Interviewer: A proline, with a ring that offers other side chains a small nonpolar surface, sits in a loop at this site. The target is a cyclic nucleotide-binding domain-containing protein from Streptomyces, and the binder is a 91-residue minibinder.

The target sequence is: MQTTTGTLSELTPDQRERVRALGREVHFDAGERIFEEGTRADRFWILHTGSATLAMHIPGHRDVAIDHVRHGELLGWSWMFPPYVWSLGAQADSPVRALEFDAQSVRVLCEEDKELGLAMTRSIAAVMGDRLQRSRSRLVDLFAPYAPQDRAAGAI

The starting design is: MEEITNKRRVFRVKRKNGNDKYLVVGAEIDEDGEIVDEYYEVYDPDDPDLKKIIKNLKLLEEEDMKETFEEAKEFFKDYLKDAVFEEVKPR

The two are predicted to dock like this:
Amino acid sequence: MQTTTGTLSELTPDQRERVRALGREVHFDAGERIFEEGTRADRFWILHTGSATLAMHIPGHRDVAIDHVRHGELLGWSWMFPPYVWSLGAQADSPVRALEFDAQSVRVLCEEDKELGLAMTRSIAAVMGDRLQRSRSRLVDLFAPYAPQDRAAGAI
Amino acid sequence: MEEITNKRRVFRVKRKNGNDKYLVVGAEIDEDGEIVDEYYEVYDPDDPDLKKIIKNLKLLEEEDMKETFEEAKEFFKDYLKDAVFEEVKPR
């Protein structure tokens, strides 16, 4: 597990500073809903302290936890791409301290500085890829009891 | 290409009327030995990420940890109400 801010890993130190300068510190209480699935994605966060759960609503069921977000990690990526709508909900598990960013301000920065924009896009793609891989691993675990065993361990 | 080392201390958080939690107090340290970030997090006992942290634990010096630990207790005071903190030592 990466223990540093891998979310902005594709940015140079100078690019990272320019993005961080657009952030403001915010706090969430434990149990506080940070954003709702299906609402407009007009901001995002990088967590410093605490943890948050990303969850999906399944009709007829309680919300299903999809992933967790902790120190140095990006909370929310739907702001970057049309239709700019949250595909998951987010709730603080513990008290959270985070940097909050206005999505439009960051998109404008990415348009004005194409190299930074490319680095930001790559950073977000890496986050999406990691979360996709985590979800695929969970899916495989759910189906492992029903999957045909390939090369079942030789009994001997 | 700056290498960052994470040094941490881990505390078992025992609560009279709740499940145990774990508090992790950490610092990011650059190649020159300077602290460039400080953080604290709470984990459930069965969290796989906590297991990795404990397995690979690099101890934050007690002098460097002291202020951050007090900040963590204040920040989580209502969340970890009436808690007793017991440090988890590396093997």

How do they meet?

Designer: Every structure and binding change here comes from computer prediction, with nothing measured in a lab. The binder's third strand runs along target H48, T49, R70 and H71. Its second helix puts F75, F76 and Y79 around that proline, target P95.

Interviewer: What does D37N do in the third strand?

Designer: Predicted binding is reduced. Binder D37 hydrogen-bonds to target H48, whereas asparagine finds no lasting partner. The bonds from binder E28 to target H71 and from the binder E38 backbone to H48 also disappear. The similarly sized amide may be a poorer partner for histidine than the carboxylate.

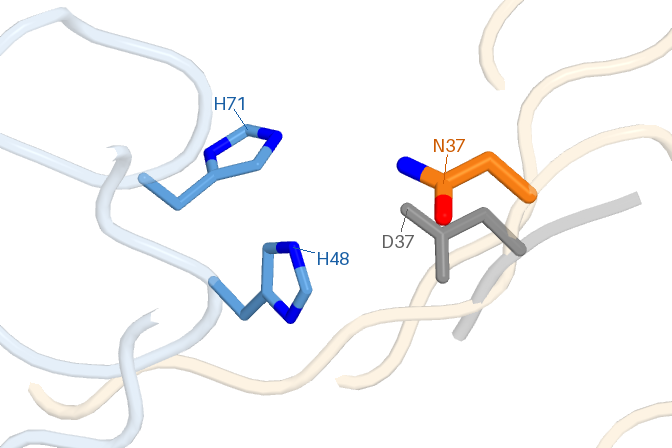
D37N is shown with target H48 and H71, with the old side chain gray, the new one orange and target residues blue. Here and below, any dashes link polar atoms that lie close in one sampled model; the text goes by what most predictions agree on, which may be fewer bonds.

Interviewer: And Y43E/F76M, in that strand and the second helix?

Designer: The pair is predicted to weaken binding. Binder position 43 trades aromatic packing on target R70 for a salt bridge. Methionine at 76 still touches target P95, while binder F75 shifts from target T49 to H27. Losing either ring could be responsible.

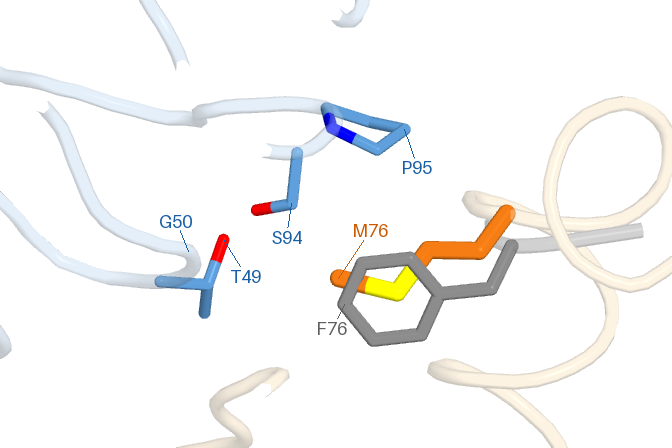
F76M is shown with target T49, G50, S94 and P95.

Interviewer: What about E38T?

Designer: Predicted affinity rises, and this becomes the running best. Binder residue 38 bonds to target H48 through its backbone both before and after, and binder Y40 gains a backbone hydrogen bond to target T49. Threonine favors strand geometry, so it may steady this edge of the binder.

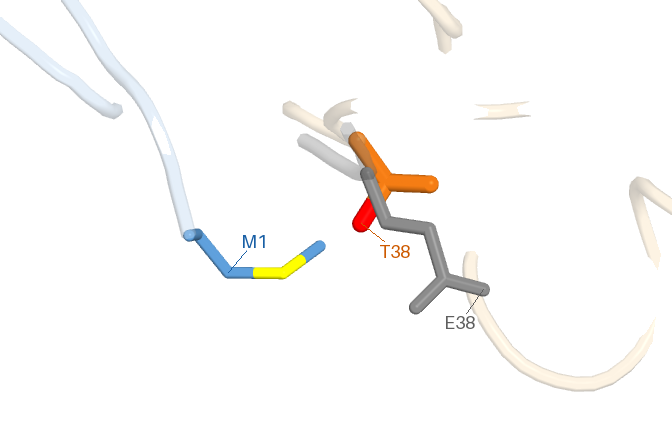
E38T is shown with target M1.

Interviewer: With T38 in place, how does F76Y fare?

Designer: It is predicted to bind much worse. Binder F76 rests on target S94 and P95, but tyrosine keeps only P95. Also lost are the backbone bond between binder Y40 and target G50, binder E41's packing on target R70, and binder Y79's bond to the target D93 backbone. Accommodating the hydroxyl in these surroundings seems to disturb both strand and helix.

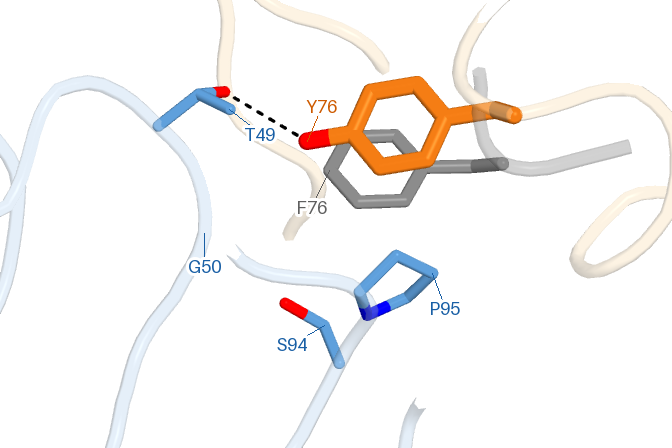
F76Y is shown with target T49, G50, S94 and P95.

Interviewer: What happens with Y43I?

Designer: Predicted affinity falls sharply. The binder's tyrosine lies against target R70, which isoleucine only grazes. Hydrogen bonds from binder D37 and T38 to target H48, and from binder E28 to target H71, vanish too. A short, branched side chain probably cannot replace a flat ring beside arginine.

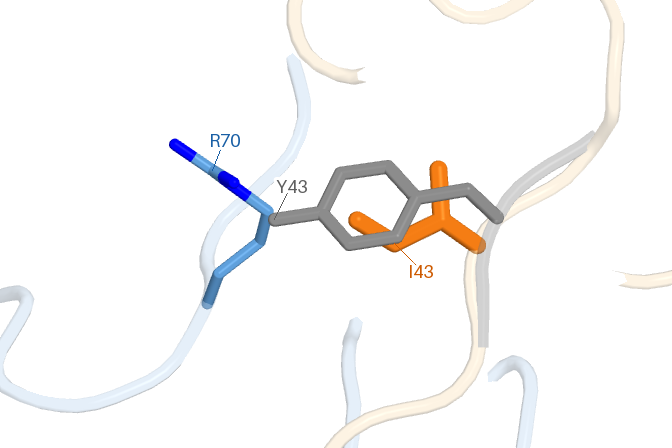
Y43I is shown with target R70.

Interviewer: How about E41A/F75Q, in the third strand and second helix?

Designer: Predicted binding is improved, and both substitutions join T38 in the running best. Binder E41 packs on target R70 and H71 and bonds to the H71 backbone; alanine instead sits against G50 and R70. Binder F75 covers target T49, P95, V96 and R97, while glutamine just brushes P95 and R97. Binder E71 gains a salt bridge to R97, though binder Y40 loses its backbone bond to T49. Less bulk may let the surfaces settle together, but neither substitution can take the credit alone.

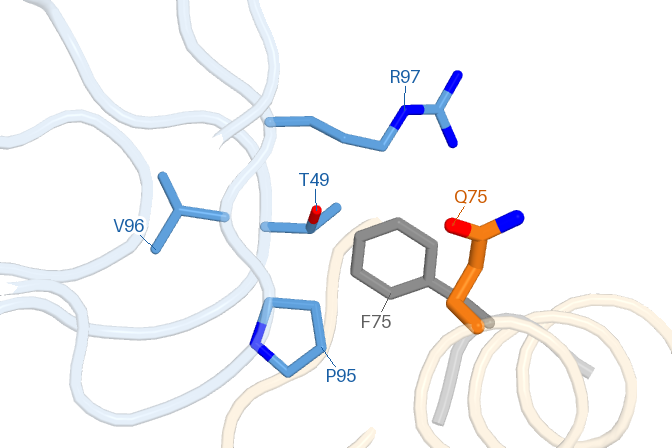
F75Q is shown with target T49, P95, V96 and R97.

Interviewer: What does F76Y do on this background?

Designer: Predicted binding is essentially unchanged, so F76 stays. Tyrosine now keeps phenylalanine's packing on target S94 and P95, adding hydrogen bonds to S94 and the backbones of G50 and P95. Binder K52, however, comes near the like charge of target R134. The smaller residues at binder 41 and 75 may leave room for the hydroxyl, so a substitution's cost can depend on its surroundings.

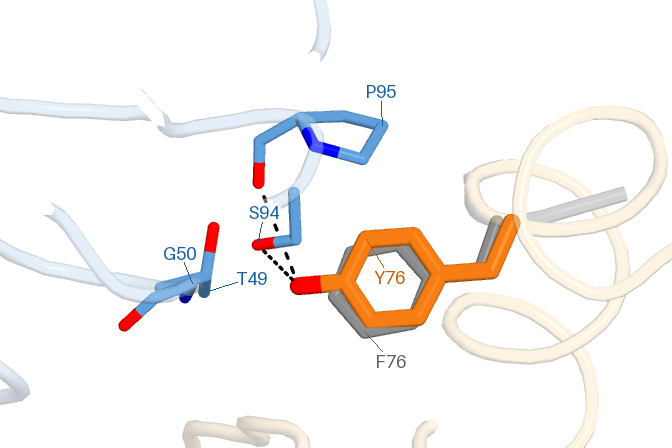
F76Y is shown with target T49, G50, S94 and P95.

Interviewer: And Y43F, back in the third strand?

Designer: The predicted effect is negative. Either ring packs on target R70, so the contacts do not explain it. The binder tyrosine's hydroxyl may suit this polar neighborhood.

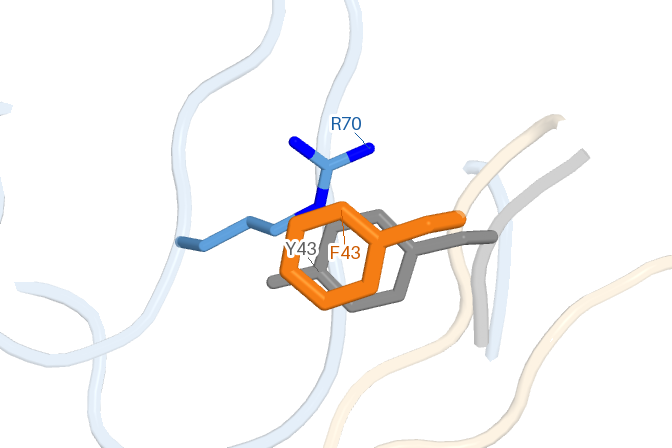
Y43F is shown with target R70.

Interviewer: What comes of F85Y, in the fourth strand?

Designer: It is predicted to strengthen binding and is carried into the running best. Neither residue has a stable contact with the target. Elsewhere, binder E28 swaps its hydrogen bond to target H71 for one to T4, and now packs on H71. Any benefit is presumably indirect, perhaps through the binder's own fold.

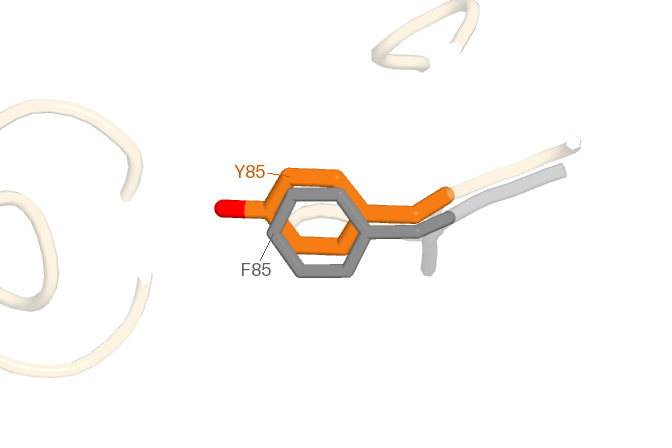
F85Y is shown, with no target residue near enough to draw.

Interviewer: What about Y39T/Y79H, in the third strand and second helix?

Designer: This candidate is predicted to bind far worse. In the running best, binder Y39 packs on target H71, and binder Y79 spans target A30, D93, S94 and P95. With both replaced, the model cannot place the binder reliably, so the new contacts are unknown. Shrinking both side chains may remove too much packing, though their shares cannot be separated.

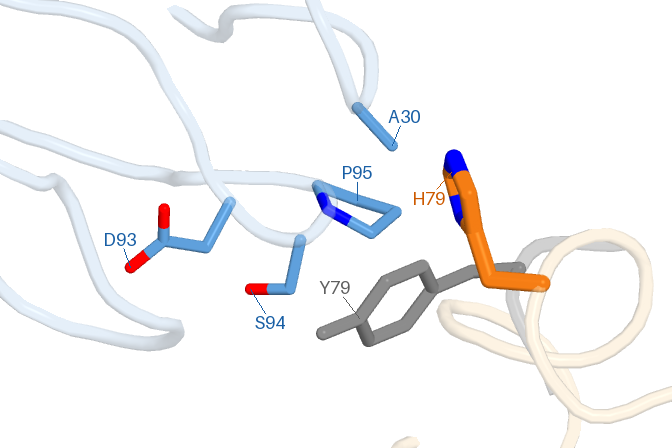
Y79H is shown with target A30, D93, S94 and P95, with the variant overlaid on the earlier design's pose.

Interviewer: And E28P/Y43H, in the second and third strands?

Designer: Predicted binding is greatly reduced. Binder E28 hydrogen-bonds to target T4 and T5 and packs on T5 and H71; proline keeps only the T5 packing. Histidine at 43 still meets target R70. Binder I4 leaves T5, while binder D37 gains packing on H71. Proline lacks the carboxylate and may distort the strand, but the smaller ring at 43 could also contribute.

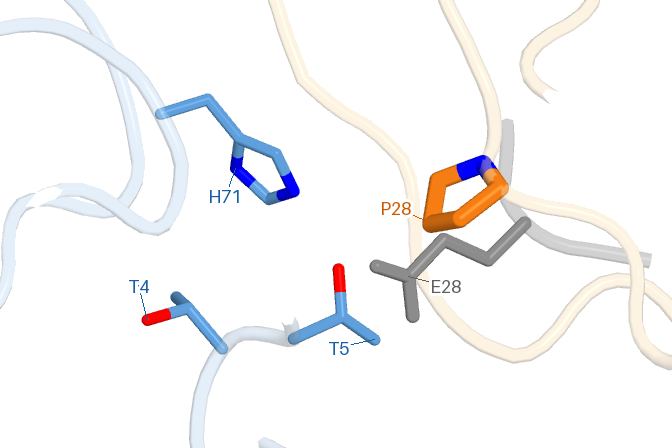
E28P is shown with target T4, T5 and H71.

Interviewer: How does Y40F fare in the third strand?

Designer: The predicted effect is about neutral, and Y40 remains. Both rings pack on target T49, and the backbone bond to target G50 persists. Binder Q75 gains hydrogen bonds to T49 and the P95 backbone, and binder E28 to the T4 backbone, without a net benefit. The hydroxyl at 40 appears dispensable.

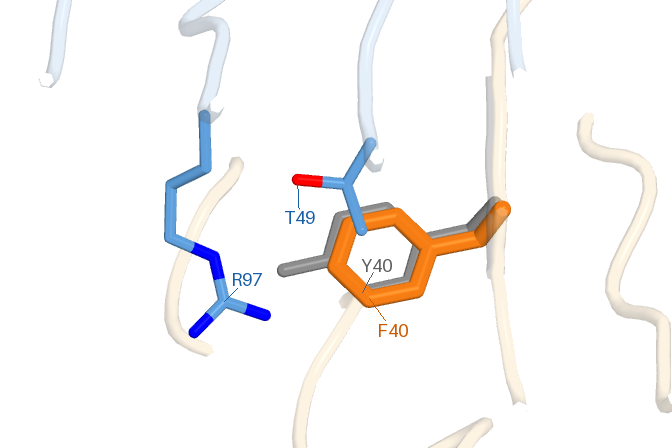
Y40F is shown with target T49 and R97.

Interviewer: What does F76L do in the helix?

Designer: Predicted affinity falls. Leucine holds target P95 but loses phenylalanine's contact with S94. Binder E28 also lets go of target T4 and T5 and bonds to H71 instead. As methionine also hints, nonpolar character may be insufficient here without a broad ring.

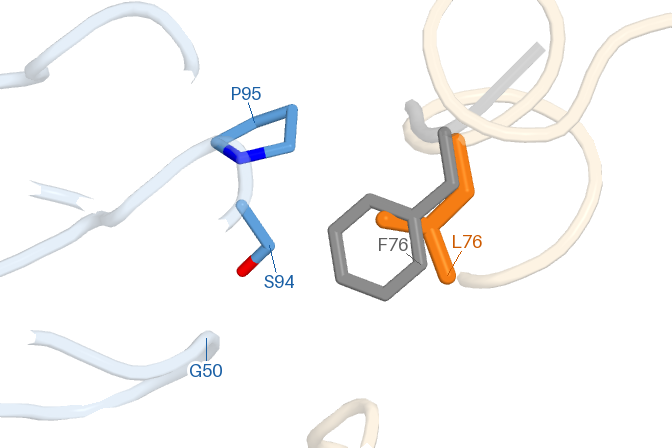
F76L is shown with target G50, S94 and P95.

Interviewer: What about E28W/A41G, in the second and third strands?

Designer: Together they are predicted to weaken binding substantially. Tryptophan keeps none of binder E28's contacts with target T4, T5 and H71. Glycine hardly reaches target G50, whereas alanine packs on both G50 and R70. Binder I4, D37 and F76 lose contact with target T5, H71 and S94 respectively, although binder Y40 and Q75 gain contact with target R97. Lost polar bonds, a more flexible strand, or both could be the cause.

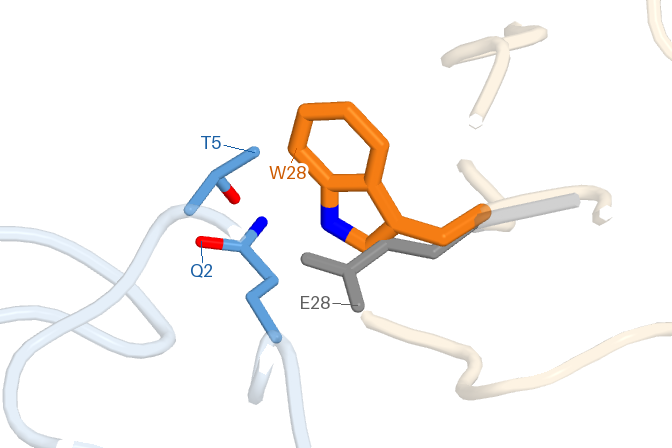
E28W is shown with target Q2 and T5, with the old binder overlaid on the new pose.

Interviewer: And Y79W, in the second helix?

Designer: The predicted effect is strongly negative. Binder Y79 packs across target A30, D93, S94 and P95, but tryptophan only skims A30 and D93. Binder E28 loses its packing on target T5, and new bonds from E28 to target H71 and from the binder V42 backbone to target S51 do not compensate. The larger ring apparently fits this patch poorly.

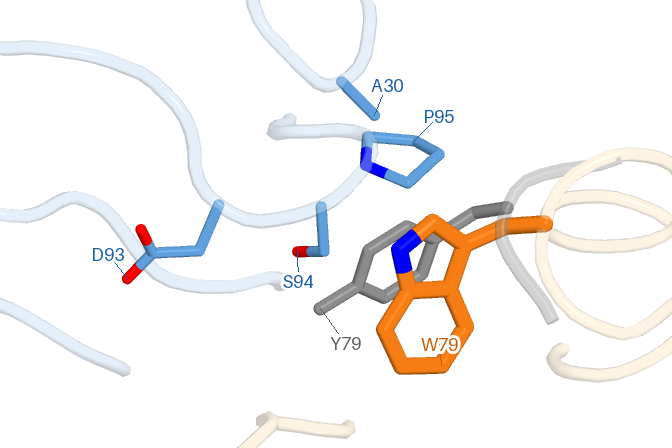
Y79W is shown with target A30, D93, S94 and P95.

Interviewer: Which design comes out best overall?

Designer: The one carrying E38T/E41A/F75Q/F85Y. It is predicted to bind far better than the start, with a confidently modelled interface.

Its sequence is: MEEITNKRRVFRVKRKNGNDKYLVVGAEIDEDGEIVDTYYAVYDPDDPDLKKIIKNLKLLEEEDMKETFEEAKEQFKDYLKDAVYEEVKPR

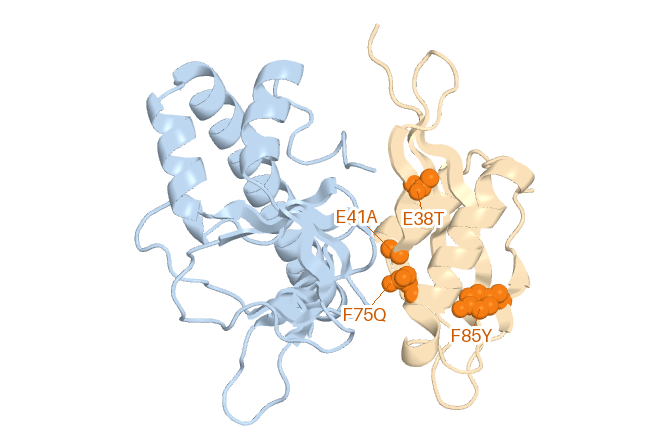
The whole final complex is shown with the target pale blue, the binder pale orange and the side chains that differ from the start as orange spheres.

Interviewer: So what does this target want from a binder?

Designer: The predictions favor a strand whose backbone bonds to target H48, G50 and R70, through binder 38, 40 and 42. Along it they favor aspartate at 37 for the target's histidines, threonine at 38, either aromatic ring tried at 40 against T49, and tyrosine at 43 against R70. Binder Y39 packs on H71, E28 engages T4 and T5, and E2 and D47 form salt bridges with R16 and R70, though none of these four is tested alone.

Around target S94 and P95, they favor phenylalanine at binder 76 and tyrosine at 79. Alanine at 41 with glutamine at 75 is favored as a pair, and in that setting tyrosine is tolerated at 76. Away from the interface, tyrosine is preferred at 85.

The predictions argue against neutralizing D37, replacing Y43, putting an aliphatic side chain at 76 or enlarging 79. They also disfavor the paired substitutions that remove E28 or shrink Y39 and Y79 together.